Engineer: How does an antibody grip a site where exposed methionine and phenylalanine side chains lie among charged groups and loop backbone? It has to cover the greasy parts while giving the polar ones partners to replace water. The target is a SnoaL-like domain protein from Rhodobacterales.

Target sequence: MTDSVSQFFAAWADSDPTTRDAAIDESLGTTIFYADPRTEAPLTTADAVKSYVGQFSEMAPGMPVSAVNISTTLNFARATVHFGAGERVQTGQYIADLDDAGKITRLVGFVGMGAPE

Starting antibody Fv: VH: DVQLQESGPSLVKPSQTLSLTCSVTGDSVDRRSRSWIRKFPGNRLEYMGYVDKSGKVYYNPSLKSRISITRDTSKNQYYLDLNSVTTEDTATYYCANRTPAYWGQGTLVTVSA VL: DIVLTQSPATLSVTPGNSVSLSCRASQSVALSLHWYQQKSHESPRLLIKFANFQDSGIPSRFSGSGSGTDFTLSINSVETEDFGMYFCQQNRSNLPTFGGGTKLEIK

A model of the two together, with the target as the first chain:
Amino acid sequence: MTDSVSQFFAAWADSDPTTRDAAIDESLGTTIFYADPRTEAPLTTADAVKSYVGQFSEMAPGMPVSAVNISTTLNFARATVHFGAGERVQTGQYIADLDDAGKITRLVGFVGMGAPE
Amino acid sequence: DVQLQESGPSLVKPSQTLSLTCSVTGDSVDRRSRSWIRKFPGNRLEYMGYVDKSGKVYYNPSLKSRISITRDTSKNQYYLDLNSVTTEDTATYYCANRTPAYWGQGTLVTVSA
Amino acid sequence: DIVLTQSPATLSVTPGNSVSLSCRASQSVALSLHWYQQKSHESPRLLIKFANFQDSGIPSRFSGSGSGTDFTLSINSVETEDFGMYFCQQNRSNLPTFGGGTKLEIK
């Protein structure tokens, strides 16, 4: 079974809004908090998250997006996420809170790997 | 493939309402956010506003209450109304998606007496 | 409003040479900064999305870099077909905004 974090980010690469929105819904729990450096404010509903991810998919249809190097401690996960591939890949670090069913209740993203300044 | 095509008058008199239509093919008008963007003489671009998938509108504050963006899903079209135009509104008007990744060909609208 | 300031306003270049165009945002747009080309009598064409990703069909001589507030479009070995206007655009905020543009012209 694909974990919810991997499923969520795989949806970013899906240019079909019906299958994309279904995958997002399946990956999210009943309480929702999503933020990354591009969000002006936290997204706290499934509809807001689906709209946000859809804007990315519209601008970059078919761009590979995948969660890699997922580590867990209790109900928390840290994921490295690749946007794109090859030399121009963009990398983010995401911290997820998971509920008892393994669904995402909070997801916060950061640009890059967090290297020292 | 998605195509966007602007239509409407090429000449509008000052104080009148500028009304343009964008016809969408290859996609449903309500499946994506739809926007209007204009380019002034001198090559400055201005994002005028958009209507999102749910029908909610977002307008450039500089256009305040002069602008209205609406859509008609049965005709697969969306519209721009810009009230009380002046010669400063002379521009090439484009329809596009919100991002914008897809643009129409543009239509020049001249405002003059 | 997020204001995007592009510099220089005009850039004259001999074909074959390389150039860099600057875009500075009044506040962070993270990676939500995109570059468009507009030639005379044409609609704008998306070149670079999310700071550094080429749009489909864009020649490899176009590249983008930067994050936050400072962004660069680079054109390696400019060709005669590259002359025209270049705009940066942000869509991090609910209302997208464009920069003032850089005109690339033959020297």

Analyst: Every structure and outcome here is computed, and none has been checked by experiment. H: and L: mark the antibody's heavy and light chains, and unprefixed residues belong to the target. Numbering runs sequentially along each chain. Each variant is made from and compared with the incumbent, the best design so far.

Engineer: H:Thr99 rests on Met59, L:Asn52 hydrogen-bonds to Gln90 and the Arg88 backbone, and L:Arg92 bonds to the Pro37 backbone. Is binding gained or reduced with H:Thr99 to Val, L:Asn52 to Ile and L:Arg92 to Lys?

Analyst: Predicted binding is sharply reduced, and no reliable complex emerges. Lost light-chain hydrogen bonds may contribute, but the edits cannot be separated.

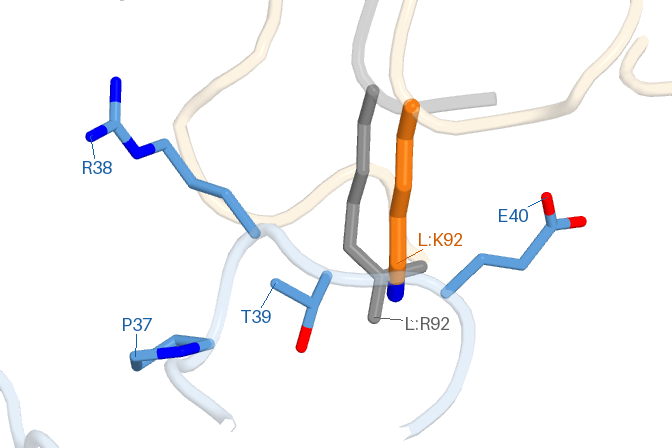
L:Arg92 to Lys, with the old side chain gray, the new one orange, and target residues Pro37, Arg38, Thr39 and Glu40 blue. Each close-up shows one of several predicted models, with close polar atoms joined by dashes; the discussion ignores those that don't recur across predictions.

Engineer: L:Ala30 touches Pro37, L:Ser32 touches Arg38, and framework residue L:Lys49 bonds to the Met59 backbone. Describe the change in predicted affinity from L:Ala30 to Val, L:Ser32 to Tyr and L:Lys49 to Gly.

Analyst: Predicted affinity falls steeply, leaving the antibody's placement uncertain. Tyrosine may crowd Arg38, while glycine removes a side chain covering Met59 and Ala60.

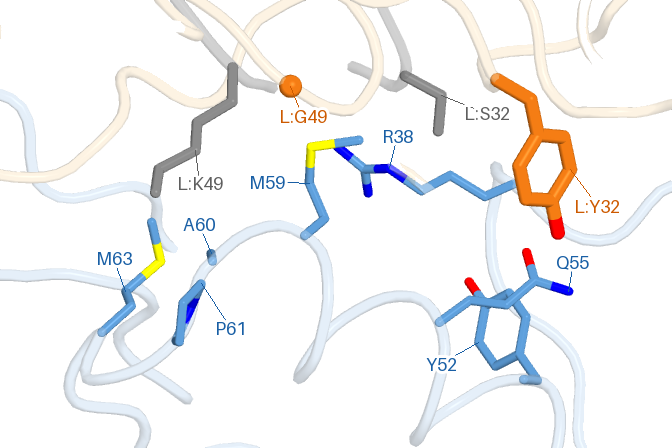
L:Lys49 to Gly and L:Ser32 to Tyr, near Arg38, Met59 and Ala60.

Engineer: L:Ser32 meets Arg38, L:His34 lies against Met59, L:Asn52 bonds to Arg88 and Gln90, and L:Asn94 grazes Glu40. Characterise the effect of L:Ser32 to Gln, L:His34 to Trp, L:Asn52 to Glu and L:Asn94 to Arg.

Analyst: Strongly unfavourable: modelled binding suffers, with no dependable contacts to inspect. Every replacement is larger, so crowding is plausible.

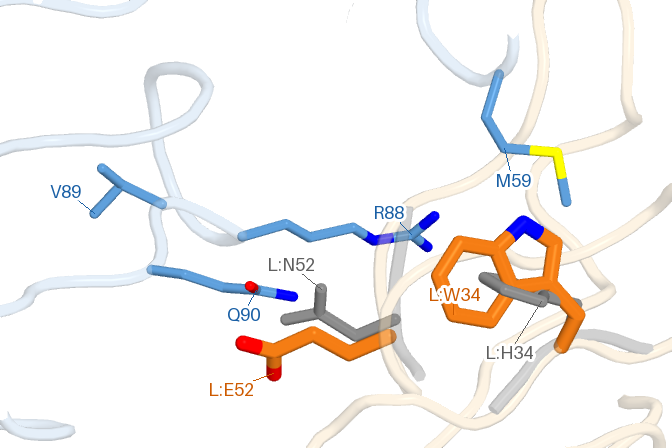
L:Asn52 to Glu and L:His34 to Trp, overlaid on the earlier design's pose beside Met59, Arg88 and Gln90.

Engineer: H:Arg31 leans on Pro17, H:Arg98 bonds to Gln55, L:Ser93 brushes Glu40, and H:Ser33 has no lasting contact. What happens if we go with H:Arg31 to Trp, H:Ser33 to Thr, H:Arg98 to Lys and L:Ser93 to Gly?

Analyst: Binding is expected to get much weaker, and the docking is unresolved. The arginines' reach and hydrogen bonding may be hard to replace, though neither edit is isolated.

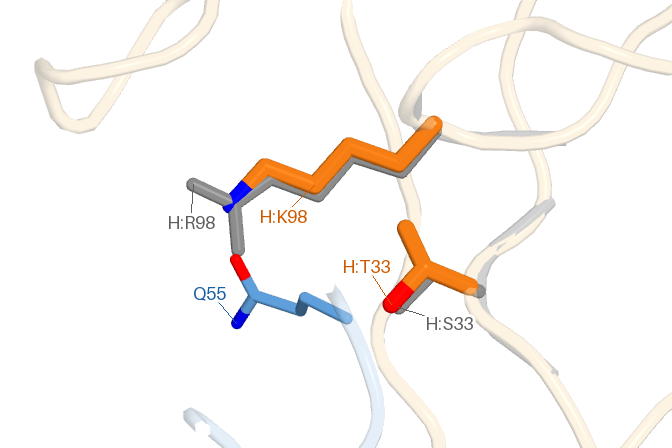
H:Arg98 to Lys and H:Ser33 to Thr, overlaid on the earlier design's pose near Gln55.

Engineer: H:Thr99 touches Met59, while H:Ser54 and H:Ala101 lack steady target partners. Predict the outcome of H:Ser54 to Lys, H:Thr99 to Val and H:Ala101 to Arg on complex formation.

Analyst: It is predicted to be strongly favoured, and all three edits enter the incumbent. H:Lys54 forms a salt bridge with Asp47. In CDR-H3, H:Val99 fits against Gln55, Glu58 and Met59, while H:Arg101 bonds to the Met59 backbone and covers Met59 and Pro61. L:Lys49 gives up its bond to that backbone, H:Lys53 pairs with Asp21, and H:Arg98 bonds to Ser51. The gain probably combines wider packing with complementary charges.

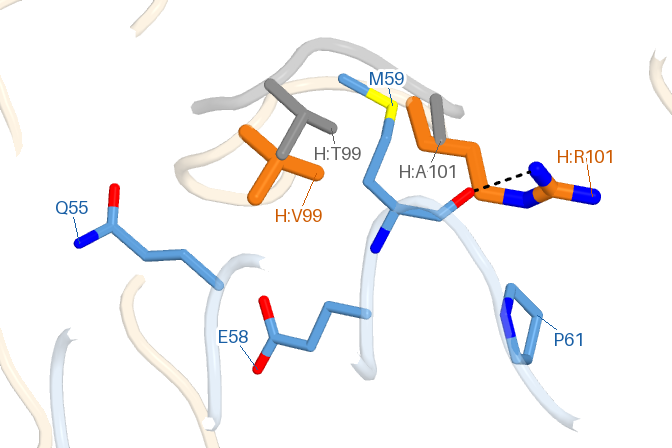
H:Thr99 to Val and H:Ala101 to Arg, with Gln55, Glu58, Met59 and Pro61.

Engineer: Now L:Ala30 touches Pro37 and Arg38, L:Ser32 bonds to Arg38, L:Asn91 skims Gln55 and Met59, and L:Ser93 grazes Glu40. Are L:Ala30 to Ser, L:Ser32 to Val, L:Asn91 to Gly and L:Ser93 to Thr likely to strengthen binding?

Analyst: Yes, that is the prediction, and all four carry forward. L:Ser30 bonds to the Pro37 backbone, L:Val32 lies along Arg38, L:Thr93 meets Glu40, and L:Gly91 only brushes Gln55. A closer fit to this target loop may outweigh the losses, which include the bond from H:Arg98 to Gln55.

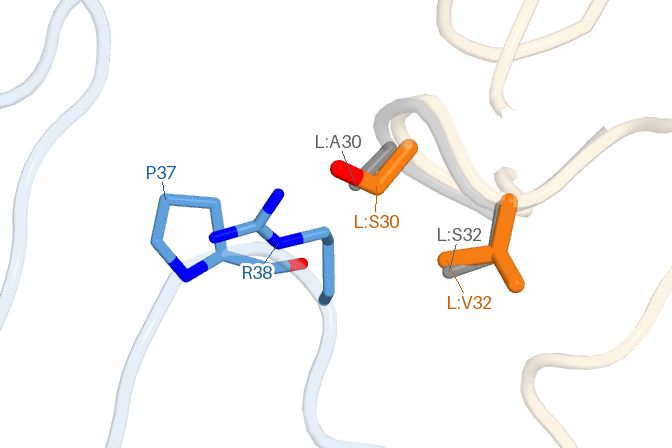
L:Ala30 to Ser and L:Ser32 to Val, beside Pro37 and Arg38.

Engineer: L:Leu31 touches Gln90. In CDR-L2, L:Phe50 covers Phe56, Met59 and Ala60, and L:Phe53 covers Met63, Gly84, Arg88 and Gln90. Is binding gained or reduced with L:Leu31 to Trp, L:Phe50 to Met and L:Phe53 to Leu?

Analyst: Greatly reduced in the prediction, with no trustworthy arrangement. The flat rings may provide a fit that hydrophobicity alone cannot, or tryptophan may be too bulky.

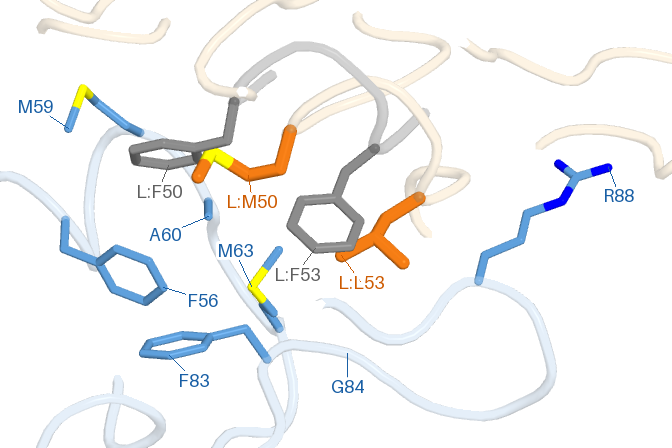
L:Phe50 to Met and L:Phe53 to Leu, among Phe56, Met59, Met63 and Arg88.

Engineer: H:Val99 contacts Gln55, Glu58 and Met59, L:Ser30 bonds to Pro37, L:Asn52 bonds to Arg88 and Gln90, and L:Asn94 skims Glu40. Describe the affinity change from H:Val99 to Ala, L:Ser30 to Trp, L:Asn52 to Ser and L:Asn94 to Lys.

Analyst: Predicted affinity falls sharply. H:Ala99 keeps only Met59, L:Ser52 keeps only Gln90, and L:Lys94 finds no steady partner. L:Trp30 touches Pro37, Arg38 and Val111 without the serine's bond, and L:Arg92 loses its backbone bonds to Pro37 and Thr39. Added bulk apparently fails to repay the lost bonds and packing.

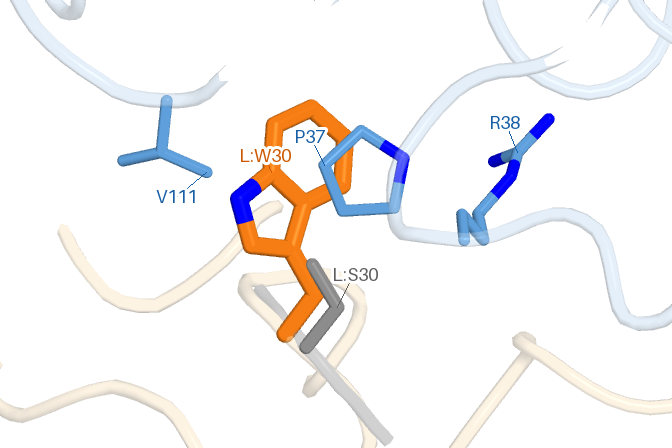
L:Ser30 to Trp, with Pro37, Arg38 and Val111.

Engineer: L:Leu31, in CDR-L1, rests against Gln90. Characterise the effect of L:Leu31 to Asp.

Analyst: Favourable: computed binding improves, and this becomes the incumbent. L:Asp31 makes a salt bridge with Arg38 and a hydrogen bond to Gln90. L:Phe50 trades Ala60 for Arg38 and loses its backbone bond to Gln90, while L:Asn52 loses its bond to Arg88. This lone edit earns the credit, probably because a carboxylate suits two hydrogen-bond donors better than leucine does.

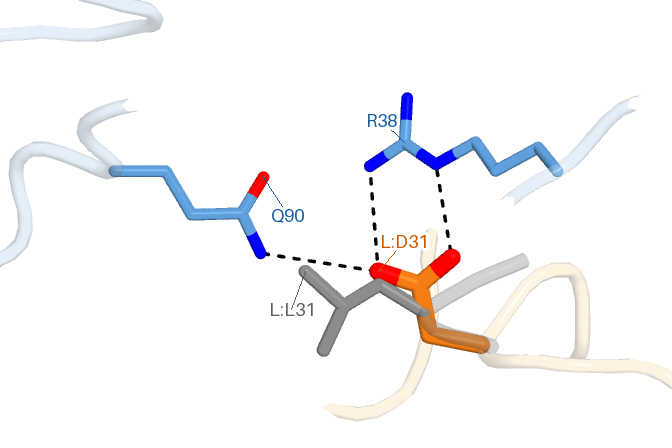
L:Leu31 to Asp, with Arg38 and Gln90.

Engineer: L:Phe50 now sits against Arg38, Phe56 and Met59. What happens if we go with L:Phe50 to Leu?

Analyst: Predicted binding gets far weaker, with no convincing complex. Leucine is also hydrophobic, so the ring's size and flat face probably matter.

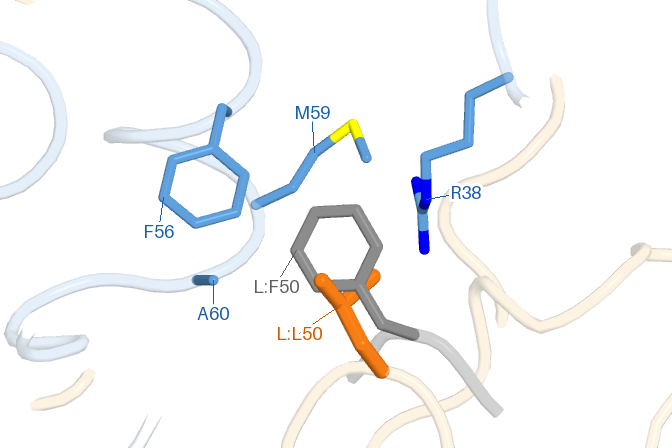
L:Phe50 to Leu, near Arg38, Phe56, Met59 and Ala60.

Engineer: H:Arg98 bonds to Ser51, L:Phe53 covers Met63, Arg88 and Gln90, and L:Arg92 bonds to the backbone from Pro37 through Thr39. Predict the outcome of H:Arg98 to His, L:Phe53 to Asp and L:Arg92 to Tyr.

Analyst: Complex formation is predicted to be heavily disfavoured, and the geometry is uncertain. Placing a charge beside Met63 could be costly, as could removing either arginine's donors.

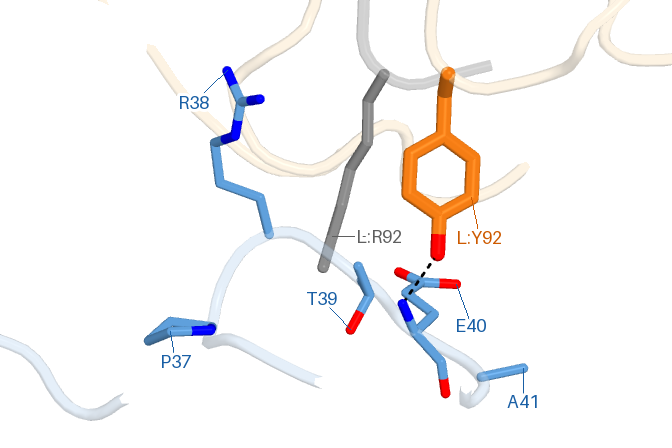
L:Arg92 to Tyr, beside the stretch from Pro37 through Ala41.

Engineer: H:Arg32 bonds to the Ser15 backbone and touches Pro17, but sits near the like-charged Arg20. H:Arg98 holds Ser51, and L:Arg92 holds the Pro37 loop. Are H:Arg32 to His, H:Arg98 to Leu and L:Arg92 to Asp likely to strengthen binding?

Analyst: No, they are expected to weaken it greatly, and no clear binding mode remains. Any relief of repulsion seems outweighed by lost hydrogen bonds. An aspartate side chain, for instance, cannot donate to backbone carbonyls.

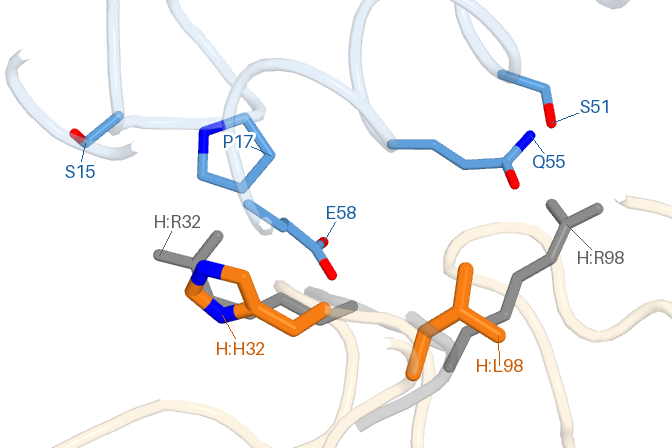
H:Arg32 to His and H:Arg98 to Leu, overlaid on the earlier design's pose near Ser15, Pro17, Ser51 and Gln55.

Engineer: With L:Phe50 against Arg38, Phe56 and Met59, is binding gained or reduced by L:Phe50 to Pro?

Analyst: Modelled binding is severely reduced, without a credible docking. Proline may distort the loop, but the missing ring would explain both this and the leucine result.

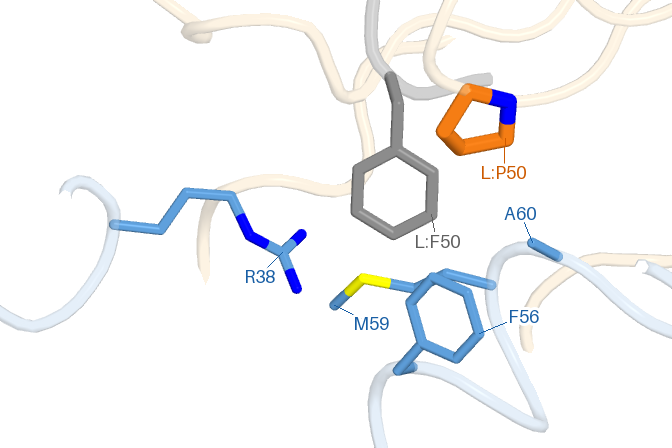
L:Phe50 to Pro, with Arg38, Phe56, Met59 and Ala60.

Engineer: H:Arg101 and L:His34 contact Met59, L:Phe53 covers Met63, and L:Arg92 bonds to the Pro37 loop. Describe the affinity change from H:Arg101 to His, L:His34 to Phe, L:Phe53 to Met and L:Arg92 to Leu.

Analyst: Predicted affinity falls a long way, and new contacts cannot be assigned. Several contact points change together, so the cause stays open.

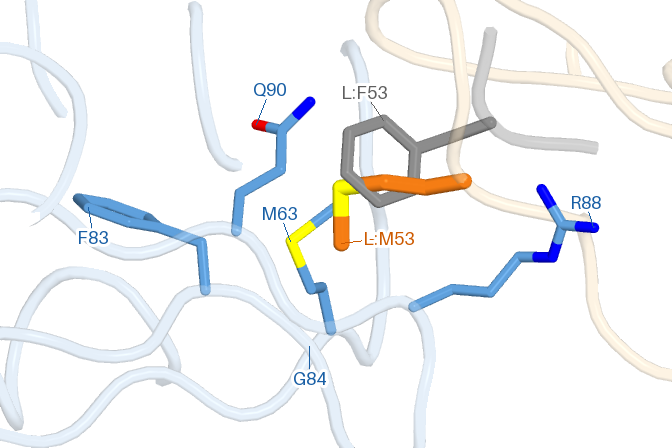
L:Phe53 to Met, near Met63, Phe83, Arg88 and Gln90.

Engineer: H:Arg31 pairs with Asp16, touches Pro17 and bonds to Thr18. H:Val57 has no steady contact, and L:Arg92 spans Pro37 through Thr39. Characterise the effect of H:Arg31 to Ser, H:Val57 to Thr and L:Arg92 to Lys.

Analyst: Unfavourable: predicted binding suffers. H:Ser31 only grazes Pro17. L:Lys92 touches Glu40 but bonds only to the Pro37 backbone. L:Asn52 gains a bond to Gln90 and L:Thr93 settles against Glu40, apparently too little to replace the arginines' branched bonding.

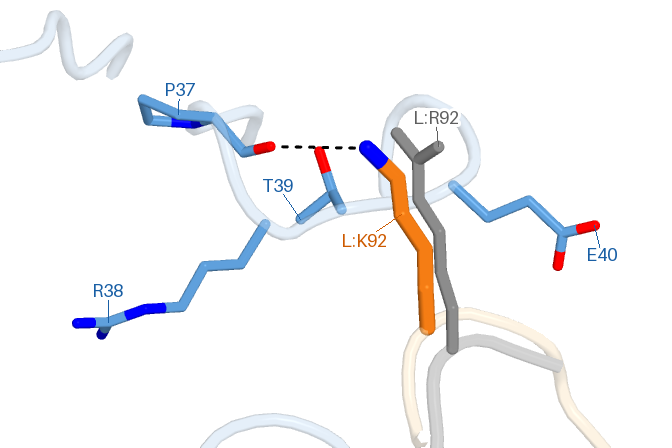
L:Arg92 to Lys, beside Pro37, Arg38, Thr39 and Glu40.

Engineer: H:Lys53 pairs with Asp21 near Arg20, H:Arg101 holds Met59 and Pro61, and L:Thr93 now just brushes Glu40. What happens with H:Lys53 to Arg, H:Arg101 to Ala and L:Thr93 to Ser?

Analyst: Computed binding gets much weaker. H:Arg53 keeps the salt bridge and L:Ser93 still brushes Glu40, but H:Ala101 merely skims Glu58. Losing H:Arg101 is the likeliest cause, though it is not isolated, and L:Lys49 regaining the Met59 backbone does not appear to compensate.

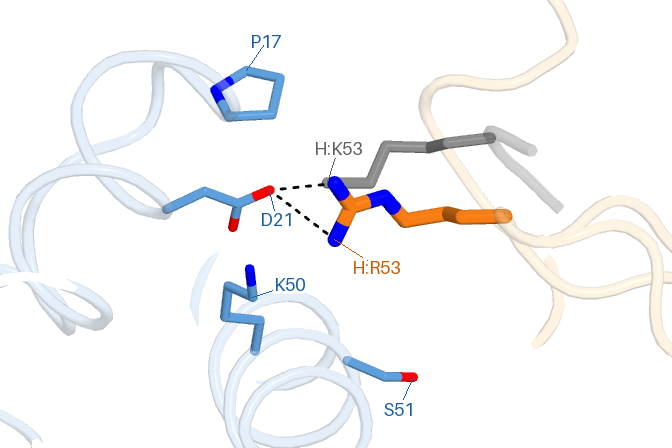
H:Lys53 to Arg, with Pro17, Asp21, Lys50 and Ser51.

Engineer: Which design comes out best overall?

Analyst: The incumbent carrying H:Ser54 to Lys, H:Thr99 to Val, H:Ala101 to Arg, L:Ala30 to Ser, L:Leu31 to Asp, L:Ser32 to Val, L:Asn91 to Gly and L:Ser93 to Thr. It is predicted to bind far better than the start, with a confidently modelled interface.

Its sequence: VH: DVQLQESGPSLVKPSQTLSLTCSVTGDSVDRRSRSWIRKFPGNRLEYMGYVDKKGKVYYNPSLKSRISITRDTSKNQYYLDLNSVTTEDTATYYCANRVPRYWGQGTLVTVSA VL: DIVLTQSPATLSVTPGNSVSLSCRASQSVSDVLHWYQQKSHESPRLLIKFANFQDSGIPSRFSGSGSGTDFTLSINSVETEDFGMYFCQQGRTNLPTFGGGTKLEIK

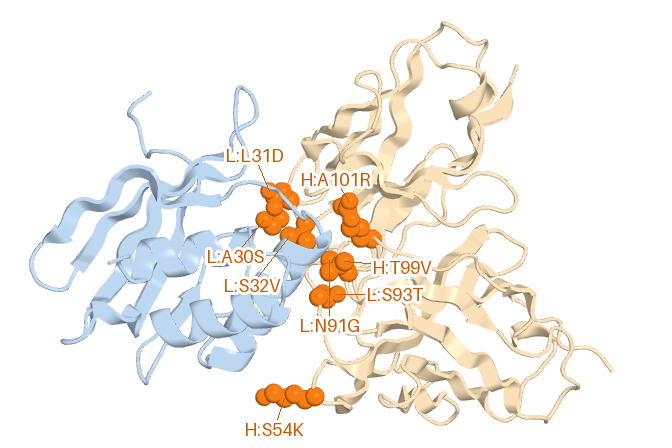
The whole final complex, with the target pale blue, the binder pale orange and side chains that differ from the start as orange spheres.

Engineer: What does this target want from a binder?

Analyst: The predictions favour enclosing Met59 with H:Val99, H:Arg101, L:His34, L:Leu46, L:Lys49 and L:Phe50, while L:Phe53 covers Met63. Single edits give the clearest lessons: keep the aromatic ring of L:Phe50, and offer Arg38 and Gln90 a carboxylate, as L:Asp31 does.

Grouped edits suggest the rest. The Pro37 loop suits compact L:Ser30 and L:Val32, with L:Arg92 donating along its backbone. Positive H:Arg31, H:Lys53 and H:Lys54 match Asp16, Asp21 and Asp47, and H:Arg98 reaches Ser51. The predictions discourage bulky replacements in CDR-L1, shortening the CDR-H3 contact residues, and giving up L:Arg92 or either CDR-L2 phenylalanine.